Engineer: How does a nanobody grip a surface crowded with carboxylates, where a few aromatic and aliphatic side chains sit among groups that are costly to strip of water? That is the problem posed by this site on a putative glucan synthesis protein from Acetivibrio clariflavus.

The target sequence, possibly one domain of the protein, is: MEDRLSKISQLEKKYEFVLPLDYKEFISNHNGEDLERDTFYFRNSWGEEEDSVVHYFFLIDSENDYDDFESEYEFWVVDERLPKDVIPIARDPFGNLICISVSEDSYGKVLFWDHEKDDDECFSIIADSFTEFYNMLE

The starting nanobody is: QVQLQESGGGLVEAGGSLRLSCLGSGLISDLKAVGWFRQAPGKEREFVASIIIKTGSTNYADSVKGRFTISRDNAKNTVYLQMSSLKPEDTAVYYCAGLNSGHELVWGQGTQVTVSS

Structure prediction before any mutation:
């Protein structure tokens, strides 16, 4: 495991955010295993029911750039494609992201980022915590 | 492993219709999701439409809503993209992609759609 919790702490210091404990526990033990349950449902920002499928979670200190947490964070957040307090944690197969909020107002909420929408329609709340999100997967 | 092959592309006049097919070498019903994507020259590949196999739920890019319909026919082991009211802006190579049970995204080879004015 080479102490993935230590690597997560380094990222938190480097980029000045604090990830929720339940997500950190999950991701520190996740090795890219296939999900048995991967489908989730939510009400999108314009009031319609929507669903998607988790393609994969971004891994801590991955050997590949395409699924590496820090590489995705740099692309999406450091390069200002997403707000600084919205942390990408997974993607669906259709160009969208699953994210965790580290904003004080919505800390720990799991968000869906819709790459096709702009402004106030591009984010929808999936769940109030990572644990809730993971447990709703079907 | 399921492999995907697109067909049905071609040249069509603006306002016309075309149906693309995505045929699987294995059962498409074993996939978690199937999507259509397109790539115009000099542009990034963009999402067009998707269907979640378990739920049957569909989604569409805003640029194609009301004009394109994704569907599946399990008996023919095929996912379709029915395209109507075609515009020159729809000109692209269209790809189908499937999310398999191992969460790998499998791509077809692509089919060219050209919409003439």
């Amino acid at each position: 495991m080479e102490d993935r919790l230590s690597k997560i702490s380094q990222l938190e210091k480097k980029y000045e955010f604090v990830l929720p404990l339940d997500y950190k526990e999950f991701i520190s033990n996740h090795n890219g295993e296939d999900l048995e349950r991967d489908t989730f449902y939510f009400r999108n920002s314009w009031g319609e029911e929507e669903d998607s499928v988790v393609h994969y979670f971004f891994l801590i200190d991955s050997e590949n750039d395409y699924d590496d947490f820090e590489s995705e964070y740099e692309f999406w957040v450091v390069d200002e494609r997403l707000p600084k307090d919205v942390i990408p944690i997974a993607r669906d197969p259709f160009g969208n992201l699953i994210c965790i909020s580290v904003s004080e107002d919505s800390y720990g909420k799991v968000l869906f980022w819709d790459h096709e929408k702009d402004d106030d329609e591009c984010f929808s709340i999936i769940a109030d915590s990572f644990t809730e999100f993971y447990n709703m997967l079907e | 492993q399921v492999q995907l092959q697109e067909s049905g592309g071609g040249l069509v006049e603006a306002g016309g219709s075309l149906r693309l097919s995505c045929l699987g070498s294995g059962l498409i019903s074993d996939l978690k999701a199937v999507g259509w994507f397109r790539q115009a020259p000099g542009k990034e590949r963009e999402f067009v439409a998707s269907i979640i196999i378990k739920t049957g739920s569909t989604n569409y890019a805003d640029s194609v809503k009301g004009r394109f319909t994704i569907s599946r026919d399990n008996a023919k082991n095929t996912v379709y993209l029915q395209m109507s009211s075609l515009k020159p802006e729809d000109t692209a190579v269209y790809y189908c992609a499937g999310l398999n049970s191992g969460h790998e995204l499998v791509w077809g080879q692509g089919t060219q759609v050209t919409v003439s004015s």

Analyst: The structures and binding changes discussed here are all computational predictions, not experimental observations. Numbering is sequential along each chain, not by an antibody scheme. Each trial is compared with the parent, meaning the best design so far.

Engineer: The first trial pairs K54Y in the binder's CDR2 with H103N in CDR3. What happens?

Analyst: The modelled interaction gets weaker, and both substitutions are dropped. A cation becomes an aromatic ring and an imidazole becomes an amide, but neither design has a reliable pose, so contacts cannot explain the result.

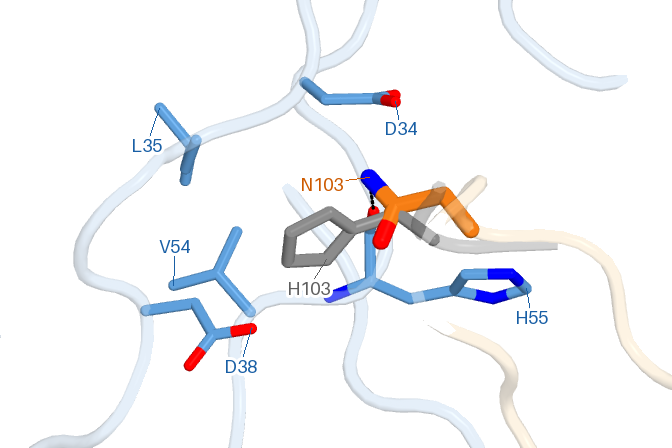
Close-up of H103N with target Asp34, Leu35, Asp38 and His55, showing the old side chain in gray, the new in orange and target residues in blue. Each close-up shows one of several predicted models, with close polar atoms joined by dashes; the text counts only contacts that most of the models share.

Engineer: What about S57T in CDR2?

Analyst: It is predicted to impair binding, so Ser57 stays. Threonine keeps the hydroxyl and adds a methyl branch, but where either side chain meets the target is uncertain.

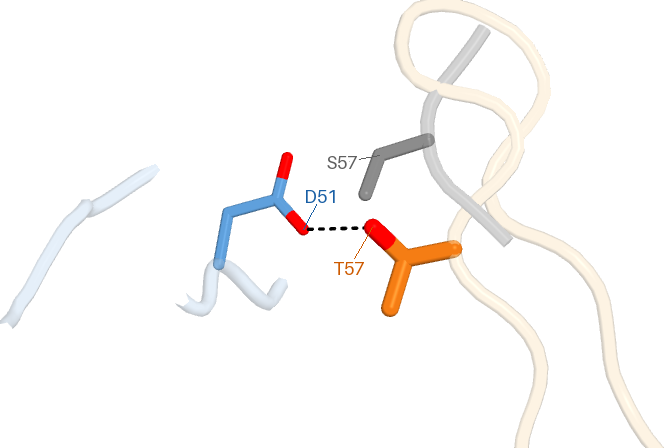
Close-up of S57T with target Asp51.

Engineer: And T55V, in the same loop?

Analyst: The calculation disfavors it. Valine preserves threonine's shape while replacing its hydroxyl with a methyl. Polarity may matter here, though there is no dependable pose to support that inference.

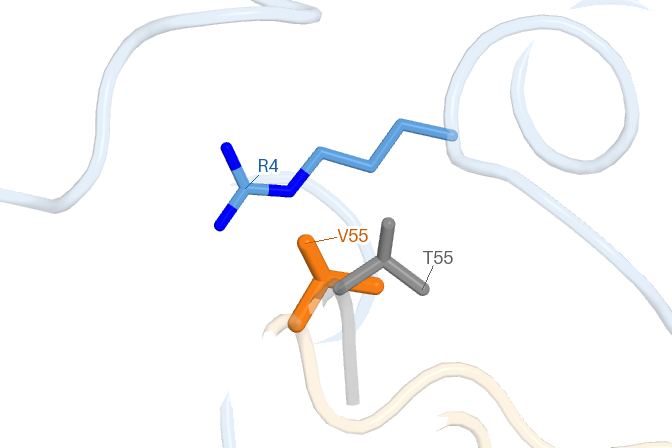
Close-up of T55V with target Arg4, the old binder laid onto the new pose.

Engineer: What does S50D do in CDR2?

Analyst: Its predicted effect is negative. An added carboxylate could be unwelcome on an acidic target, but the binder's placement remains unresolved.

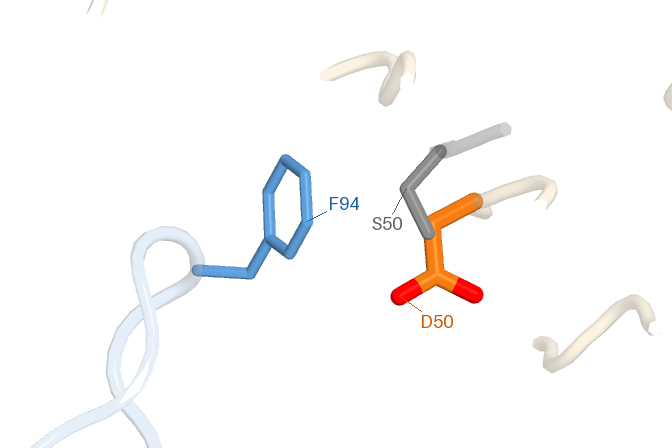
Close-up of S50D with target Phe94.

Engineer: How do S101M and L105Y fare together in CDR3?

Analyst: That design is predicted to bind more weakly. Both side chains grow, and without a trustworthy pose or separate trials, neither can take the blame.

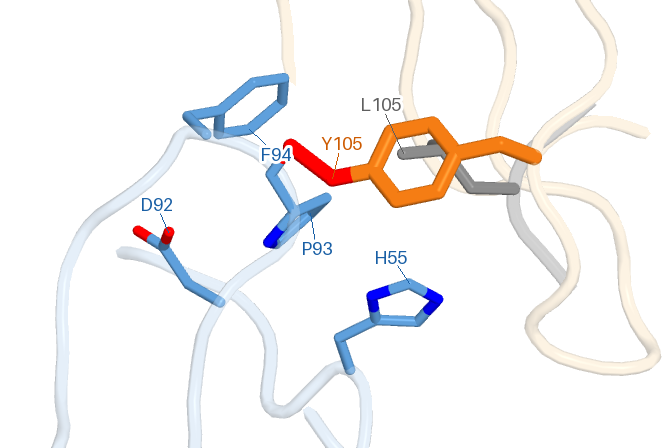
Close-up of L105Y with target His55, Asp92, Pro93 and Phe94.

Engineer: What comes of G35Y in CDR1?

Analyst: The modelled interaction weakens. A large ring replaces the smallest, most flexible residue, which might strain the nanobody itself. No reliable contacts are available to explain it.

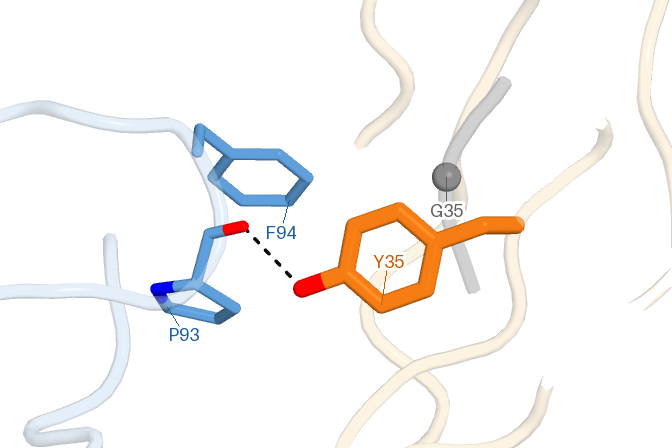
Close-up of G35Y with target Pro93 and Phe94.

Engineer: And K32Y, also in CDR1?

Analyst: It is disfavored by the calculation, and Lys32 remains. Losing a positive charge could reduce attraction to the acidic surface, although neither design settles into a clear pose.

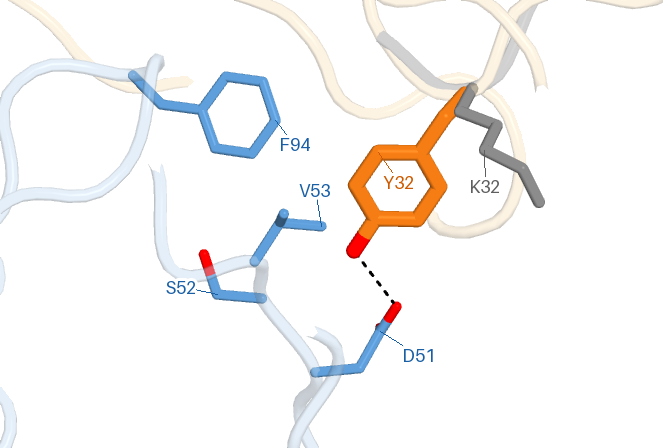
Close-up of K32Y with target Asp51, Ser52, Val53 and Phe94, the old binder laid onto the new pose.

Engineer: Suppose T55S in CDR2 comes with N100D in CDR3?

Analyst: The pair is predicted to impair binding. One substitution removes a methyl and the other adds a negative charge. Their effects cannot be separated, and the geometry is still uncertain.

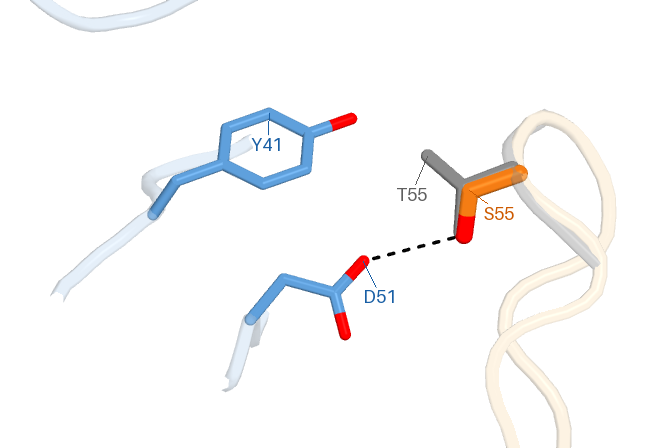
Close-up of T55S with target Tyr41 and Asp51.

Engineer: How does S57L turn out in CDR2?

Analyst: The predicted effect is negative. Leucine exchanges a small hydrogen-bonding group for hydrophobic bulk, with no credible pose to show which change matters.

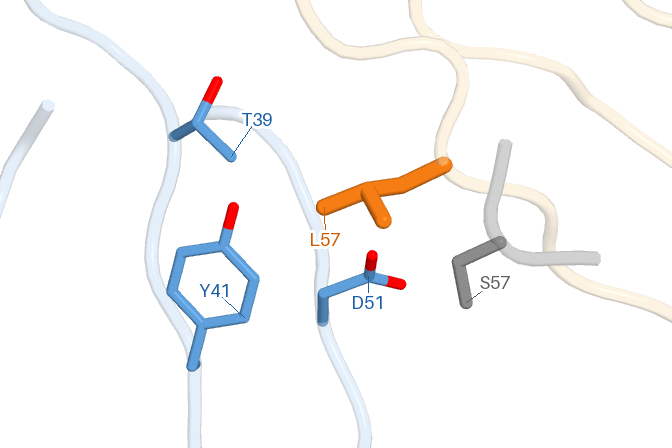
Close-up of S57L with target Thr39, Tyr41 and Asp51.

Engineer: And S57D?

Analyst: This variant is predicted to bind more weakly, so the starting design is still the parent. Placement is again unclear, but serine outperforms branched, hydrophobic and acidic replacements, suggesting that the position suits something small and neutral.

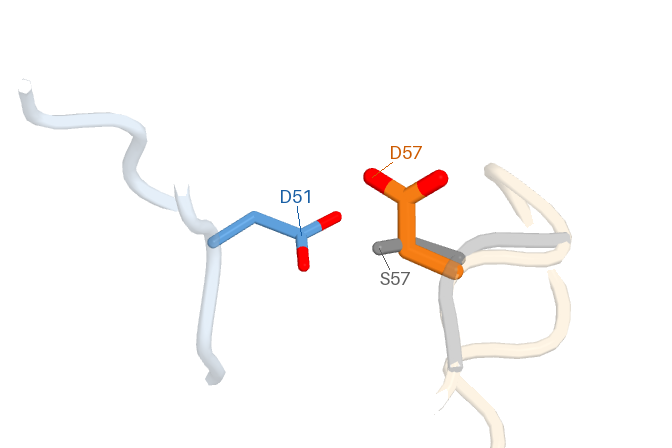
Close-up of S57D with target Asp51.

Engineer: What happens with G102H in CDR3?

Analyst: The modelled interaction gets stronger, and the substitution is carried forward. The glycine version has no dependable pose, whereas the binder's His102 hydrogen-bonds to target Asp34. An imidazole can donate a hydrogen bond to a carboxylate, so it plausibly anchors CDR3 against this target loop.

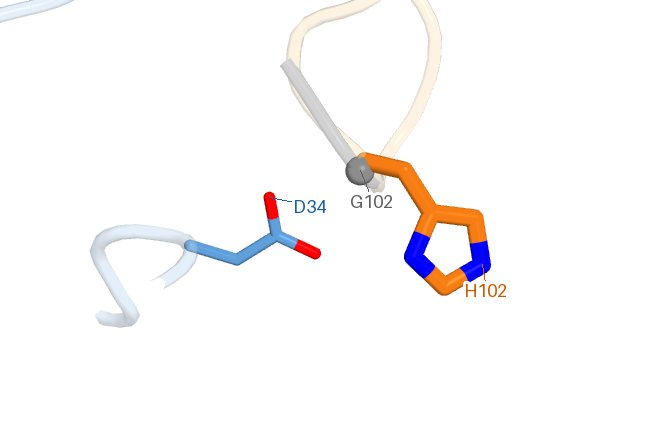
Close-up of G102H with target Asp34.

Engineer: On that parent, what does N59H do in CDR2?

Analyst: It is predicted to improve binding and joins the parent. The binder's Asn59 only grazes target Glu50, while His59 hydrogen-bonds to the backbone of target Asp51. Histidine's slightly longer reach may let it engage this strand where asparagine falls short.

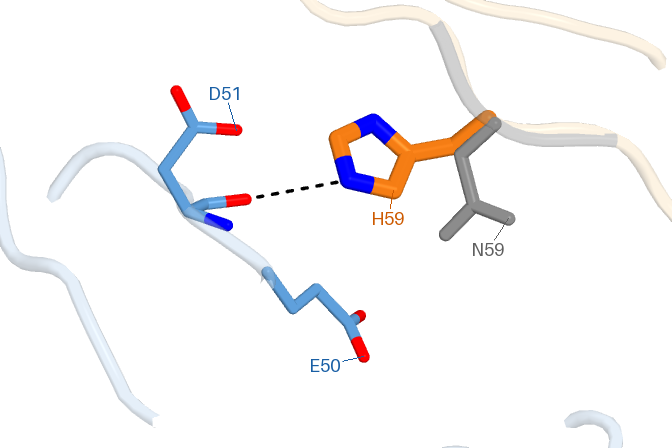
Close-up of N59H with target Glu50 and Asp51.

Engineer: What about L99F with N100D, both in CDR3?

Analyst: The modelled interaction gets much weaker, and neither is kept. The binder's Leu99 rests against target His55, and Phe99 extends that contact to Val53 and Pro93. Binder position 100 makes no lasting target contact as either asparagine or aspartate. These contacts do not account for the loss or identify its source.

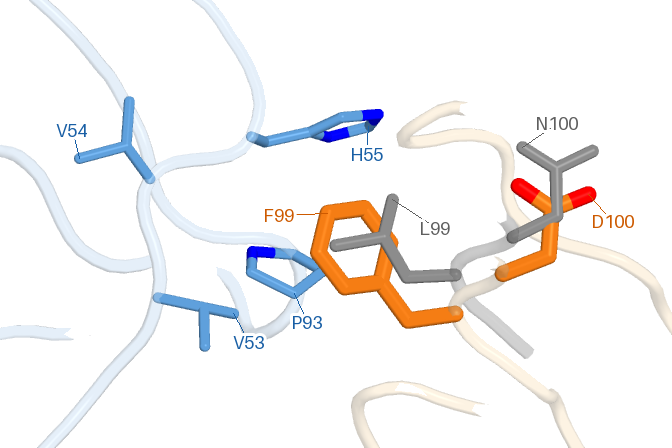
Close-up of L99F and N100D with target Val53, Val54, His55 and Pro93.

Engineer: And L99F alone?

Analyst: It is strongly disfavored by the calculation, so phenylalanine is enough to cause a large loss, and Leu99 stays. The ring again touches target Val53, His55 and Pro93, where leucine touches only His55. Elsewhere, binder His103 gains contact with target Asp34 and binder Leu105 with target Pro93, while binder Lys54 loses its hydrogen bond to the backbone of target Glu138. Broader contact need not mean a better fit. The rigid ring may shift the interface unfavorably, but that is an inference.

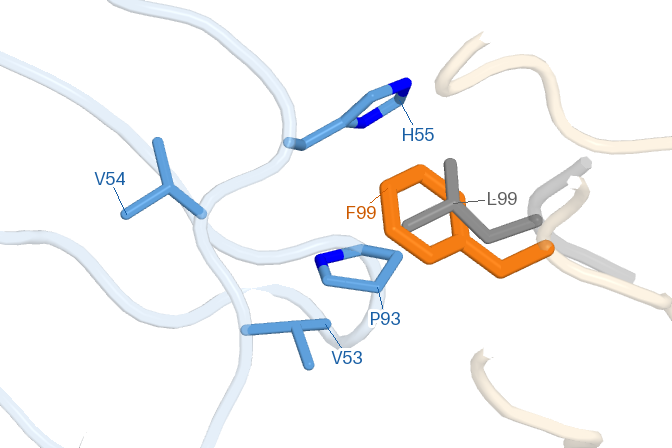
Close-up of L99F with target Val53, Val54, His55 and Pro93.

Engineer: How do S50G and T55K fare together in CDR2?

Analyst: The design is predicted to bind more tightly, and both are kept. The binder's Ser50 lies against target Phe94, which Gly50 hardly reaches. Binder Thr55 contacts target Tyr41 and Asp51, hydrogen-bonding to the latter, while Lys55 keeps only the Tyr41 contact. Meanwhile, binder His59 gains packing against target Phe94, and binder Leu99 against target Pro93.

Glycine may make room for that hydrophobic loop, and lysine may suit the acidic surroundings, though it shows no salt bridge. Neither can be credited alone. Binder Lys54 loses its bond to target Glu138 here too, so that loss by itself is unlikely to explain L99F.

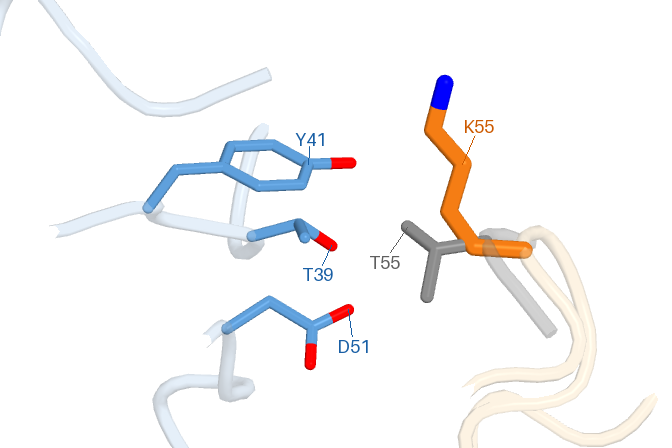
Close-up of T55K with target Thr39, Tyr41 and Asp51.

Engineer: Which design is best overall?

Analyst: The one carrying S50G, T55K, N59H and G102H. It is predicted to bind far more tightly than the start, with moderate confidence in the modelled interface.

Its sequence is: QVQLQESGGGLVEAGGSLRLSCLGSGLISDLKAVGWFRQAPGKEREFVAGIIIKKGSTHYADSVKGRFTISRDNAKNTVYLQMSSLKPEDTAVYYCAGLNSHHELVWGQGTQVTVSS

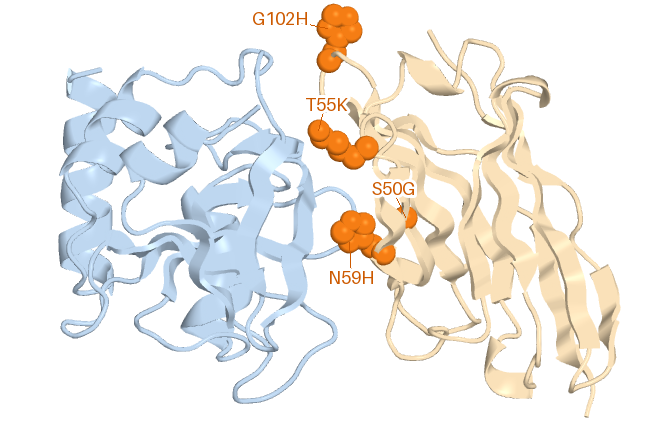
The whole final complex, with the target pale blue, the binder pale orange and the side chains that differ from the start as orange spheres.

Engineer: So what does this target want from a binder?

Analyst: The predictions favor hydrogen-bond donors and a positive charge facing its carboxylates. Binder His102 bonds to target Asp34, and binder Ser57 and His59 to target Asp51. Target Asp38 takes a hydrogen bond from binder His103 and a salt bridge from Lys32. In the framework, binder Asp62 pairs with target Lys117, although it also sits near the like charge of Glu116.

They also favor nonpolar packing alongside those bonds. Binder Ala33, Phe47 and Ile52 join His59 around target Phe94, while binder Leu99 and Leu105 cover target His55, with Leu99 also reaching target Pro93. Glycine at binder position 50 and lysine at 55 are favored as a pair.

Above all, the predictions argue against phenylalanine at binder position 99. With less structural support, they also disfavor larger side chains at 57, aspartate at 50, valine at 55 and tyrosine at 32 or 35.